# Designing a minibinder for a transposase domain's double-glycine loop

An aspartate followed directly by two glycines is the most distinctive feature of this site. The glycines have no side chains, so the target's backbone lies open there, with acidic residues close by and arginines and lysines spread across the neighboring helices.

The target is a MULE transposase domain-containing protein from Bifidobacteriaceae, and the sequence used may be one domain of it. The binder is a 94-residue helical minibinder. Every structure and every verdict below was computed; nothing here was measured in a laboratory.

Target sequence: MALPNVPARSLPIARATLTRHIAWCWNVPVPRPPVTGVVESQILMDGIYLPYGWCLLIAMNTKHVLAWQWCTRESTASYTALLHQLVKPDCVCLDGGIGAHTTLKNVWPEVKVQRCLVHVARNVRTYLTSHPHSDAGRSLLGLSKKLLKVETINQAIQWEELLNQWYQTYGHLIHERTRNPCYPYESPAWWYTHNRLRKAYRLLERLTKKQNLFTYLDPELAKHGELLRSTNRLEGGPNKTIRRLLLVHTGLSEPHMRCAVEWILQSMSEKTYYYH

Starting binder sequence: MDLAEFFKEMNLSPSEVKEFVRIIERFFSKFPKIDIDDIDDLVEVIEMKFGDKFKDEDQIDELYDALKDLFEEADDYDDIEELLIEILEEAFKR

A model of the two together, with the target as the first chain:
């Protein structure tokens, strides 16, 4: 049985034979994993945008795909449909998408939230660039890279103190304003002199206050299973596999694309959900 | 504080209100998703346009929270314009 999502590397047969094998996939309904009642220690969630205007929401535990939801955008309605396929976990790891966070507030208000630290660090780098020219920028970028390396509660406390020390040293910069010399003939009247530095700091400061950075270190949550600080297993797992499929098979019709994508996700689901 | 209450505190002129709404609508035109981290970008644009109206950083944080609430509510509307009209009617009712 050939799966359309994976080149010859994960199958024992050549790519030409694989093409013939994937033809049967178009006419076979993809089984959906049932709700098992298992309380996951952590669920990773993310959306991927696909051809024909589709968005696909994916939920997985640390090893397997648990559910998916087709939609047109990452809305509250779309994430509500995804969450209804799932049992509330102890923790959810995700990025900053408002539809997802609104849905968590509405459907699982007590769930612990872990922001994906890889996305946070990438956002800081986007604000500051990879090679900031100021001491304040280099220091803050370094702190975002150190964020990814925090392994213990003591290191998390130290990281938060370093952020506070950064503000004590450089915080005056994020409040500086440059007057627009062309005002009132041109708007605005002024701008923050170091607006990108301000954005990077405010991102980290808000997430620290909301306690969304270090839930993977909570020993009460961790005693039920592995906790991840990022959505990398979703991004490097199903998302990467789906994107590679679409690069290899650029001519798939809409029904064939959706069918092939769902077979990828089914192949990544735990088979024991068929009721041992 | 909701966005209607924020508008009342800002004491904006009609042209300032129009510009404020246009900035929000332009931001919402971004597809495929709006990120809570991107709300700070919207706050920055508003601060730059209306910064003389802010008295302190607490008002900036209040704007952030009001816009976050707006984004959360906007998900129930076909487009943001209808929601903003309702907010403006509430803010300027009298």
């Amino acid at each position: 049985m050939a799966l359309p999502n994976v080149p010859a590397r994960s199958l024992p047969i050549a790519r030409a034979t694989l093409t013939r094998h994937i033809a049967w996939c178009w006419n076979v309904p993809v089984p959906r994993p049932p709700v098992t009642g298992v309380v996951e220690s952590q669920i990773l969630m993310d959306g991927i945008y696909l051809p024909y205007g589709w968005c696909l929401l994916i939920a997985m535990n640390t090893k397997h795909v648990l559910a998916w939801q087709w939609c047109t955008r990452e809305s509250t309605a779309s994430y509500t449909a995804l969450l209804h396929q799932l049992v509330k976990p102890d923790c959810v790891c995700l990025d900053g998408g408002i539809g997802a966070h609104t849905t968590l507030k509405n459907v699982w208000p007590e769930v612990k939230v872990q922001r994906c630290l890889v996305h946070v660090a990438r956002n800081v780098r986007t604000y500051l660039t990879s090679h900031p020219h100021s001491d304040a920028g280099r220091s803050l970028l370094g702190l975002s890279k150190k964020l990814l390396k925090v392994e213990t509660i003591n290191q998390a406390i130290q990281w938060e103190e370093l952020l506070n020390q950064w503000y004590q040293t450089y915080g005056h910069l994020i409040h500086e304003r440059t007057r627009n010399p062309c005002y009132p003939y041109e708007s605005p009247a002024w701008w923050y002199t170091h607006n990108r530095l301000r954005k990077a700091y405010r991102l980290l400061e808000r997430l620290t206050k909301k306690q969304n950075l270090f839930t993977y270190l909570d020993p009460e949550l961790a005693k039920h299973g592995e906790l991840l600080r990022s959505t990398n297993r979703l991004e490097g797992g199903p998302n990467k596999t789906i994107r590679r499929l679409l690069l290899v098979h650029t001519g798939l019709s809409e029904p064939h694309m959706r069918c092939a994508v769902e077979w990828i996700l089914q192949s990544m689901s735990e088979k024991t959900y068929y009721y041992h | 504080m909701d966005l209607a209450e924020f508008f009342k505190e800002m004491n904006l002129s009609p042209s300032e209100v129009k510009e404020f709404v246009r900035i929000i609508e332009r931001f919402f035109s971004k597809f495929p998703k709006i990120d809570i981290d991107d709300i700070d970008d919207l706050v920055e644009v508003i601060e730059m346009k209306f910064g003389d109206k802010f008295k302190d950083e607490d008002q900036i944080d209040e704007l952030y929270d009001a816009l976050k609430d707006l984004f959360e509510e906007a998900d129930d509307y076909d487009d943001i314009e209808e929601l903003l009209i309702e907010i403006l009617e509430e803010a300027f009712k009298r």

The aspartate is the target's Asp95, and the glycines are Gly96 and Gly97. Each round changed the best design so far, and a new version replaced it only if it ranked higher. The starting design had no confident modelled pose, so at first no contacts could be assigned to its residues.

## The third helix and the loop before it

Round 1 combined D37M, in the binder's third helix, with Y64Q, in its fourth. What Asp37 and Tyr64 touched could not be read from the model. The pair was predicted to be harmful, and the starting design stayed in place. The new residues had no readable contacts either. One possible reason is the lost negative charge at 37, since the site is rich in arginine and lysine.

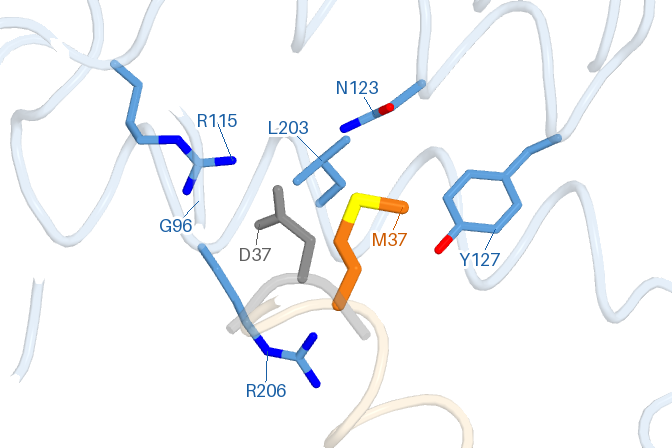
Close-up of D37M, with the old side chain in gray, the new one in orange and target residues in blue, including Arg115, Asn123 and Tyr127. Here and below, any dashes link polar atoms that lie close in one sampled model; the description keeps to bonds found in a majority of the models.

Round 2 trimmed two greasy side chains in helix 3, I36V and I39V. Neither isoleucine had a contact that could be assigned. The double mutant ranked lower in the predictions and was dropped. The pose remained unclear; valine's smaller size may have cost some packing, within the binder or against the target.

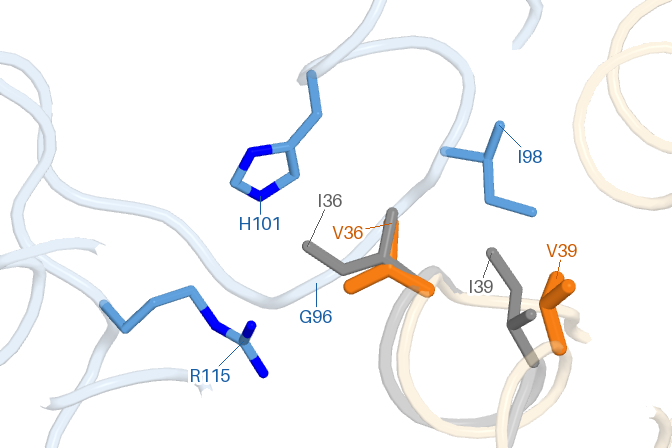
Close-up of I36V and I39V, with the target's Gly96, Ile98, His101 and Arg115.

Next came K33T, in the loop before helix 3, together with D37W. The old lysine and aspartate again had no defined partners. This version was expected to be a weaker binder, so the best design so far did not change. No contacts emerged to explain it, though both mutations removed a charge.

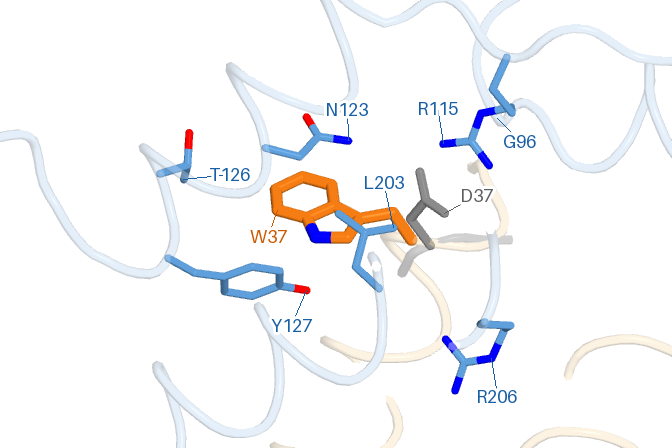
Close-up of D37W, with the target's Gly96, Arg115, Asn123 and Tyr127 among the residues drawn.

Round 4 stayed in helix 3 with D41Y and E44R, which replaced two acids whose contacts were still unknown. The change was predicted to be damaging and was not kept. With no dependable pose, the reason is uncertain, but an arginine at 44 puts positive charge on a binder facing a largely basic surface.

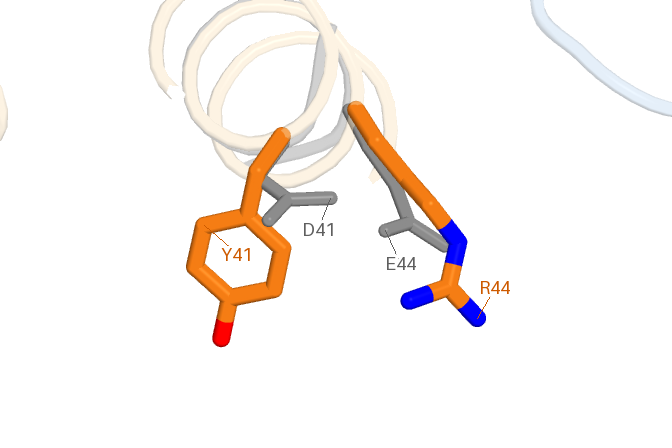
Close-up of D41Y and E44R, with no target residue close enough to be drawn.

Round 5 made three aromatic substitutions: D37Y in helix 3, and E57Y and F71W in helix 4. No old contacts could be named. The trio ranked lower in the predictions, leaving the starting design as the best so far. The model still showed no clear pose, but the loss of two acids is a plausible cost here.

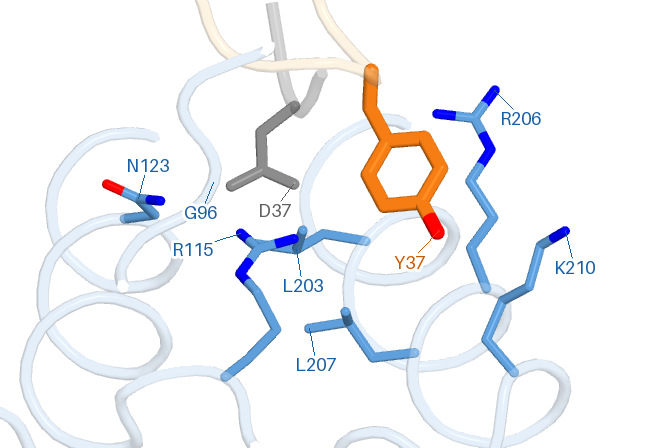
Close-up of D37Y, with the target's Arg115, Asn123, Leu203 and Arg206 among the residues drawn.

## The lead-in loop and the fourth helix

Round 6 joined D35Y, in the loop before helix 3, with E44D in helix 3 and K68V in helix 4. All three old residues lacked assignable contacts. The combination was predicted to be advantageous and became the best design so far. Now contacts could be read: Tyr35 lay against Gly96 and Gly97, Asp44 packed against Tyr192 and formed a salt bridge with Arg198, and Val68 made slight contact with Ile98. Bare glycines probably leave room for an aromatic ring, but the three mutations were not tested apart.

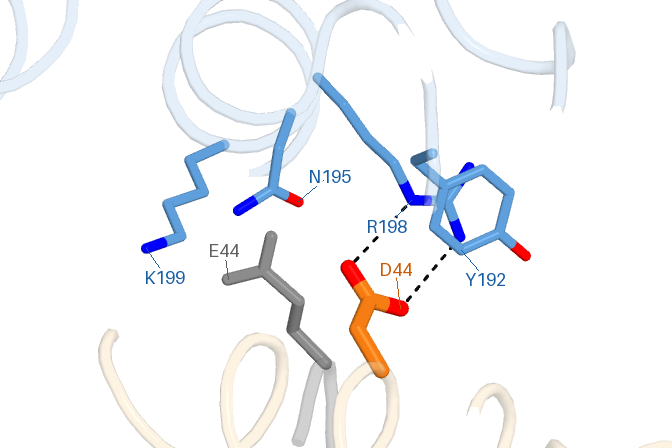
Close-up of E44D, with the target's Tyr192, Asn195, Arg198 and Lys199.

Round 7 tested I34M, D38E and D75E. Ile34, in the loop, packed against Ile98 and shared a backbone-to-backbone hydrogen bond with it. Asp38, in helix 3, only grazed Tyr127. Asp75, in helix 4, formed a salt bridge with Arg73, hydrogen-bonded with Thr76 and packed against Ser75 and Thr76. The triple mutant was expected to be a much weaker binder, and it was discarded. The confident pose vanished, along with all these contacts. Both acids kept their charge, so charge loss is not the explanation, and the model does not show which mutation mattered.

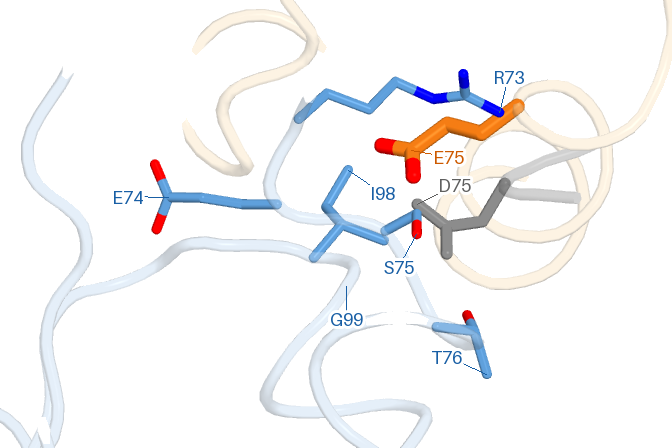
Close-up of D75E, with the target's Arg73, Glu74, Ser75 and Thr76 among the residues drawn.

F71L and E72A followed, both in helix 4. Phe71 brushed Ile98, while Glu72 packed against Ile98 and Thr102 and formed a salt bridge with Lys105. The pair was predicted to be helpful and was carried forward. Leu71 lightly touched Arg73 and Ile98. Ala72 lost the salt bridge but kept the packing, and its backbone hydrogen-bonded with Thr76. Elsewhere, Tyr35 reached Asp95, Ile36 met Gly96 and Asp40 met Arg202. Those gains may have outweighed the lost charge pair.

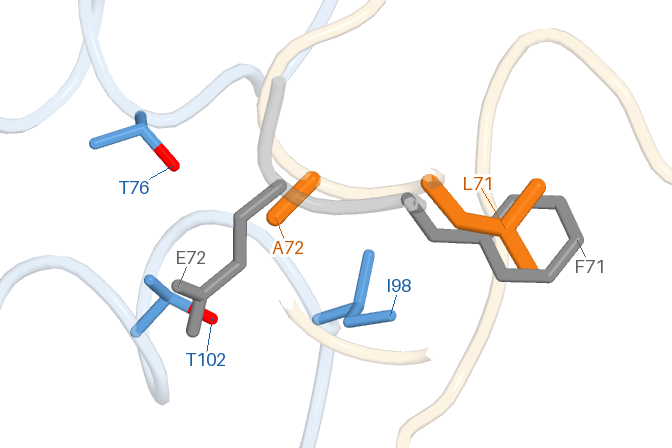
Close-up of F71L and E72A, with the target's Thr76, Ile98 and Thr102.

## The acidic patch and the basic helices

Round 9 brought P32Y and K33N in the loop and D44S in helix 3. Pro32 packed against Tyr49. Lys33 formed salt bridges with Asp46, Glu74 and Asp95. Asp44 packed against Tyr192 and paired with Arg198 and Arg202. This version was predicted to be severely damaging, so the previous best was retained. Tyr32 gained contacts with Arg73 and the backbone of Thr72, but Asn33 only grazed Tyr49 and Glu74, and Ser44 had just a hydrogen bond to Asn195 and packing on Lys199. The pose also shifted. Losing charged partners at both 33 and 44 is a likely cause.

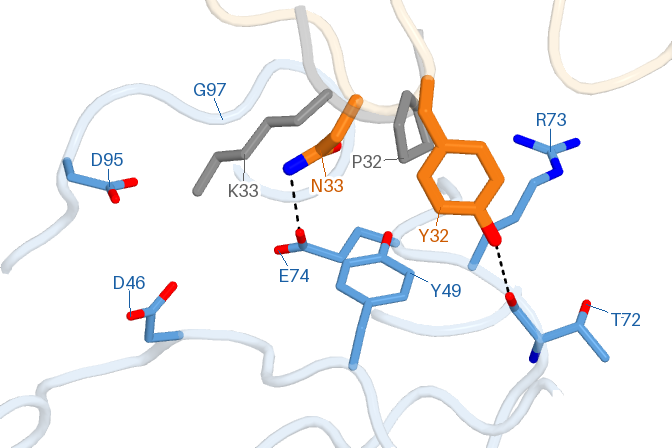
Close-up of P32Y and K33N, with the target's Asp46, Tyr49, Glu74 and Asp95 among the residues drawn.

Round 10 paired two helix 4 mutations, D61E and D75Y. Asp61 had no steady target contact, and Asp75 now made only light contact with Arg73 and Ser75. The new version ranked higher in the predictions and became the best design so far. Glu61 formed a salt bridge with Arg206, and Tyr75 packed against Arg73, Glu74 and Ser75. A longer acid and a larger aromatic surface plausibly helped, though their shares cannot be separated.

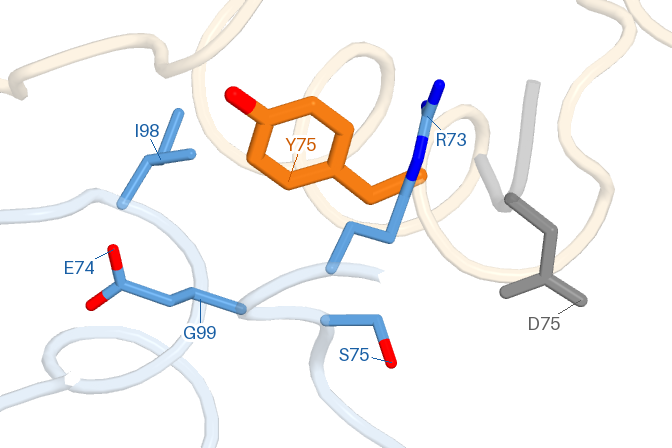
Close-up of D75Y, with the target's Arg73, Glu74, Ser75, Ile98 and Gly99.

In round 11, D44Y changed helix 3 and E61D restored the shorter acid in helix 4. Asp44 packed against Tyr192 and paired with Arg198 and Arg202; Glu61 held Arg206. The pair was predicted to be harmless, with no real change in rank, and was not carried forward. Tyr44 packed against Tyr192 and Asn195, while Asp61 switched to Arg202. Binder Glu57 gained salt bridges with Arg198 and Arg202, but Glu47 lost one with Arg177. These exchanges may roughly cancel.

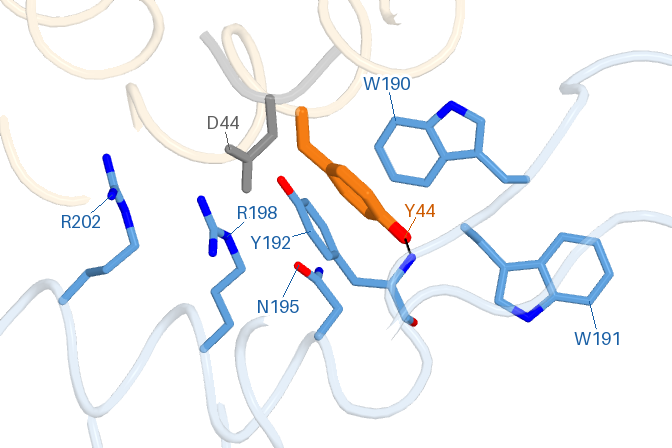
Close-up of D44Y, with the target's Tyr192, Asn195, Arg198 and Arg202 among the residues drawn.

## The glycine loop and the tryptophan strand

Round 12 set I36L, at the start of helix 3, beside G51P, in a loop. Ile36 packed against Gly96 and His101 and shared a backbone-to-backbone hydrogen bond with Gly96; Gly51 had no steady contact. The result was expected to be a stronger binder and was kept. Leu36 preserved those contacts and added Ile98, while Pro51 lightly touched Trp190. The extra nonpolar contact at 36 is a reasonable explanation, but G51P may have contributed.

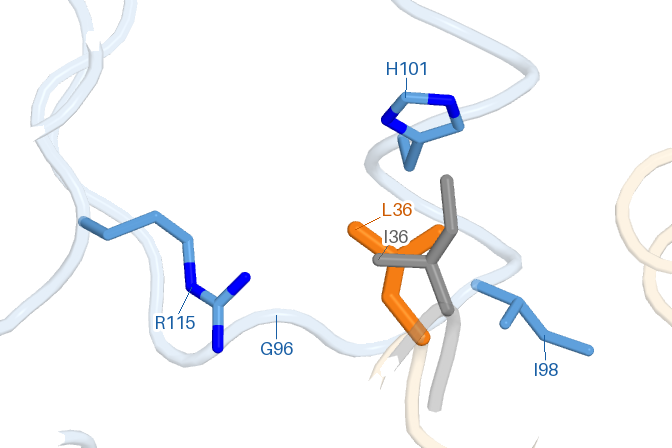
Close-up of I36L, with the target's Gly96, Ile98, His101 and Arg115.

D2T, near the binder's start, and K18E, in helix 2, made up round 13. Neither old residue had a steady target contact. The mutations were predicted to be tolerated, with no meaningful difference, and the best design so far stayed as it was. The new residues also had no steady contact, which fits the flat result.

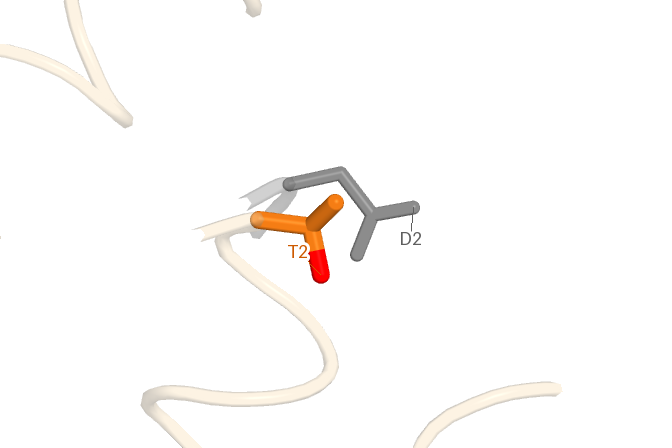
Close-up of D2T, with no target residue close enough to be drawn.

Round 14 returned to helix 4 with Y64E and A72I. Tyr64 packed against Arg206, and Ala72 against Ile98 and Thr102. The double mutant ranked far lower in the predictions and was rejected. Glu64 made no steady contact, despite the basic surroundings, and Ile72 kept only Thr102. Glu61 also lost its salt bridge with Arg206. The lost aromatic packing at 64 may have mattered, but so may the bulkier residue at 72.

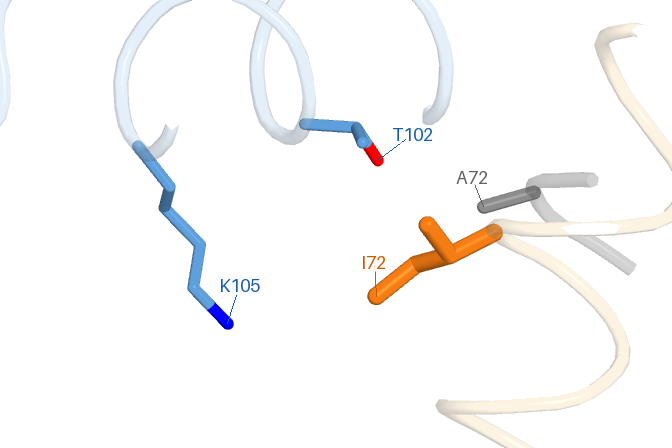
Close-up of A72I, with the target's Thr102 and Lys105.

Round 15 combined F31K, in the loop, with D41N and M48Q in helix 3. Phe31 grazed Arg73, Asp41 packed against Lys199 and formed a salt bridge with it, and Met48 packed against Pro188, Trp190 and Trp191. The trio was predicted to be helpful and became the new best. Yet Lys31 had no steady contact, Asn41 had only a hydrogen bond to Lys199, and Gln48 kept only Pro188. Asp37 and Asp44 gained contacts with Asn123 and Asn195, but the contacts do not clearly explain the improvement.

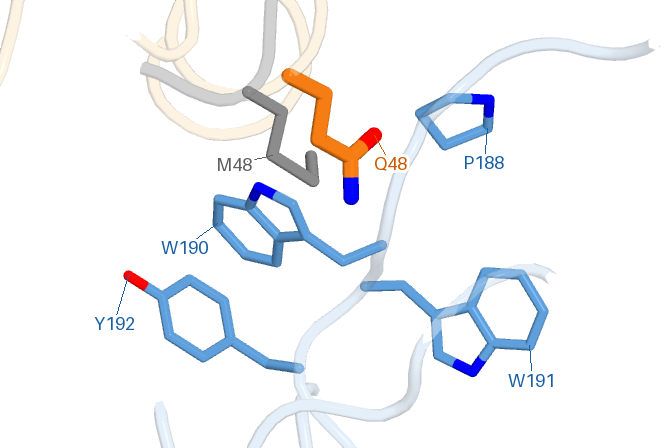
Close-up of M48Q, with the target's Pro188, Trp190, Trp191 and Tyr192.

## The complete interface

The version from round 15 is the overall best. It is predicted to rank far above the starting design, and its modelled interface is confident.

Final binder sequence: MDLAEFFKEMNLSPSEVKEFVRIIERFFSKKPKIYLDDIDNLVDVIEQKFPDKFKDEDQIEELYDALVDLLAEAYDYDDIEELLIEILEEAFKR

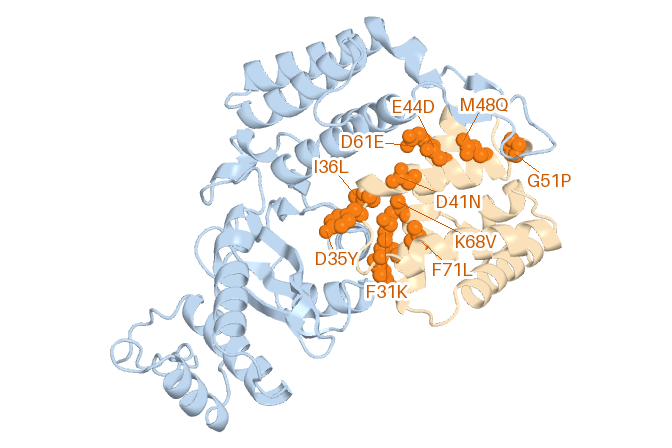
The whole final complex, with the target in pale blue, the binder in pale orange and the side chains that differ from the start shown as orange spheres.

## What this target wants from a binder

The predictions favor a positive charge at binder position 33, where Lys33 meets Asp46, Glu74 and Asp95. Both versions that lost it ranked lower, although other mutations came with it. Beside it, Ile34 and Leu36 supply nonpolar side chains and backbone hydrogen bonds along Gly96 and Ile98, and Tyr35 covers Asp95 and Gly96.

Across the basic helices, the binder needs acids. Asp37 meets Arg115 and Asn123, and replacements with Met, Trp and Tyr all ranked lower, always alongside other changes. Asp40, Asp44, Glu47, Glu57 and Glu61 face arginines or lysines. Position 44 seems less strict: Tyr was tolerated in company with E61D, while versions with Arg or Ser fell. Not every acid is essential, since Asn41 was part of the best design.

Helix 4 favors Tyr64 against Arg206, a small Ala72 beside Thr102, and Tyr75 against Arg73, Ser75 and Ile98. Things to avoid are removing Lys33, stripping acids from the face near the arginines, and replacing Tyr64 with Gln or Glu. Because every round combined mutations, these are leanings to test one at a time, not settled rules.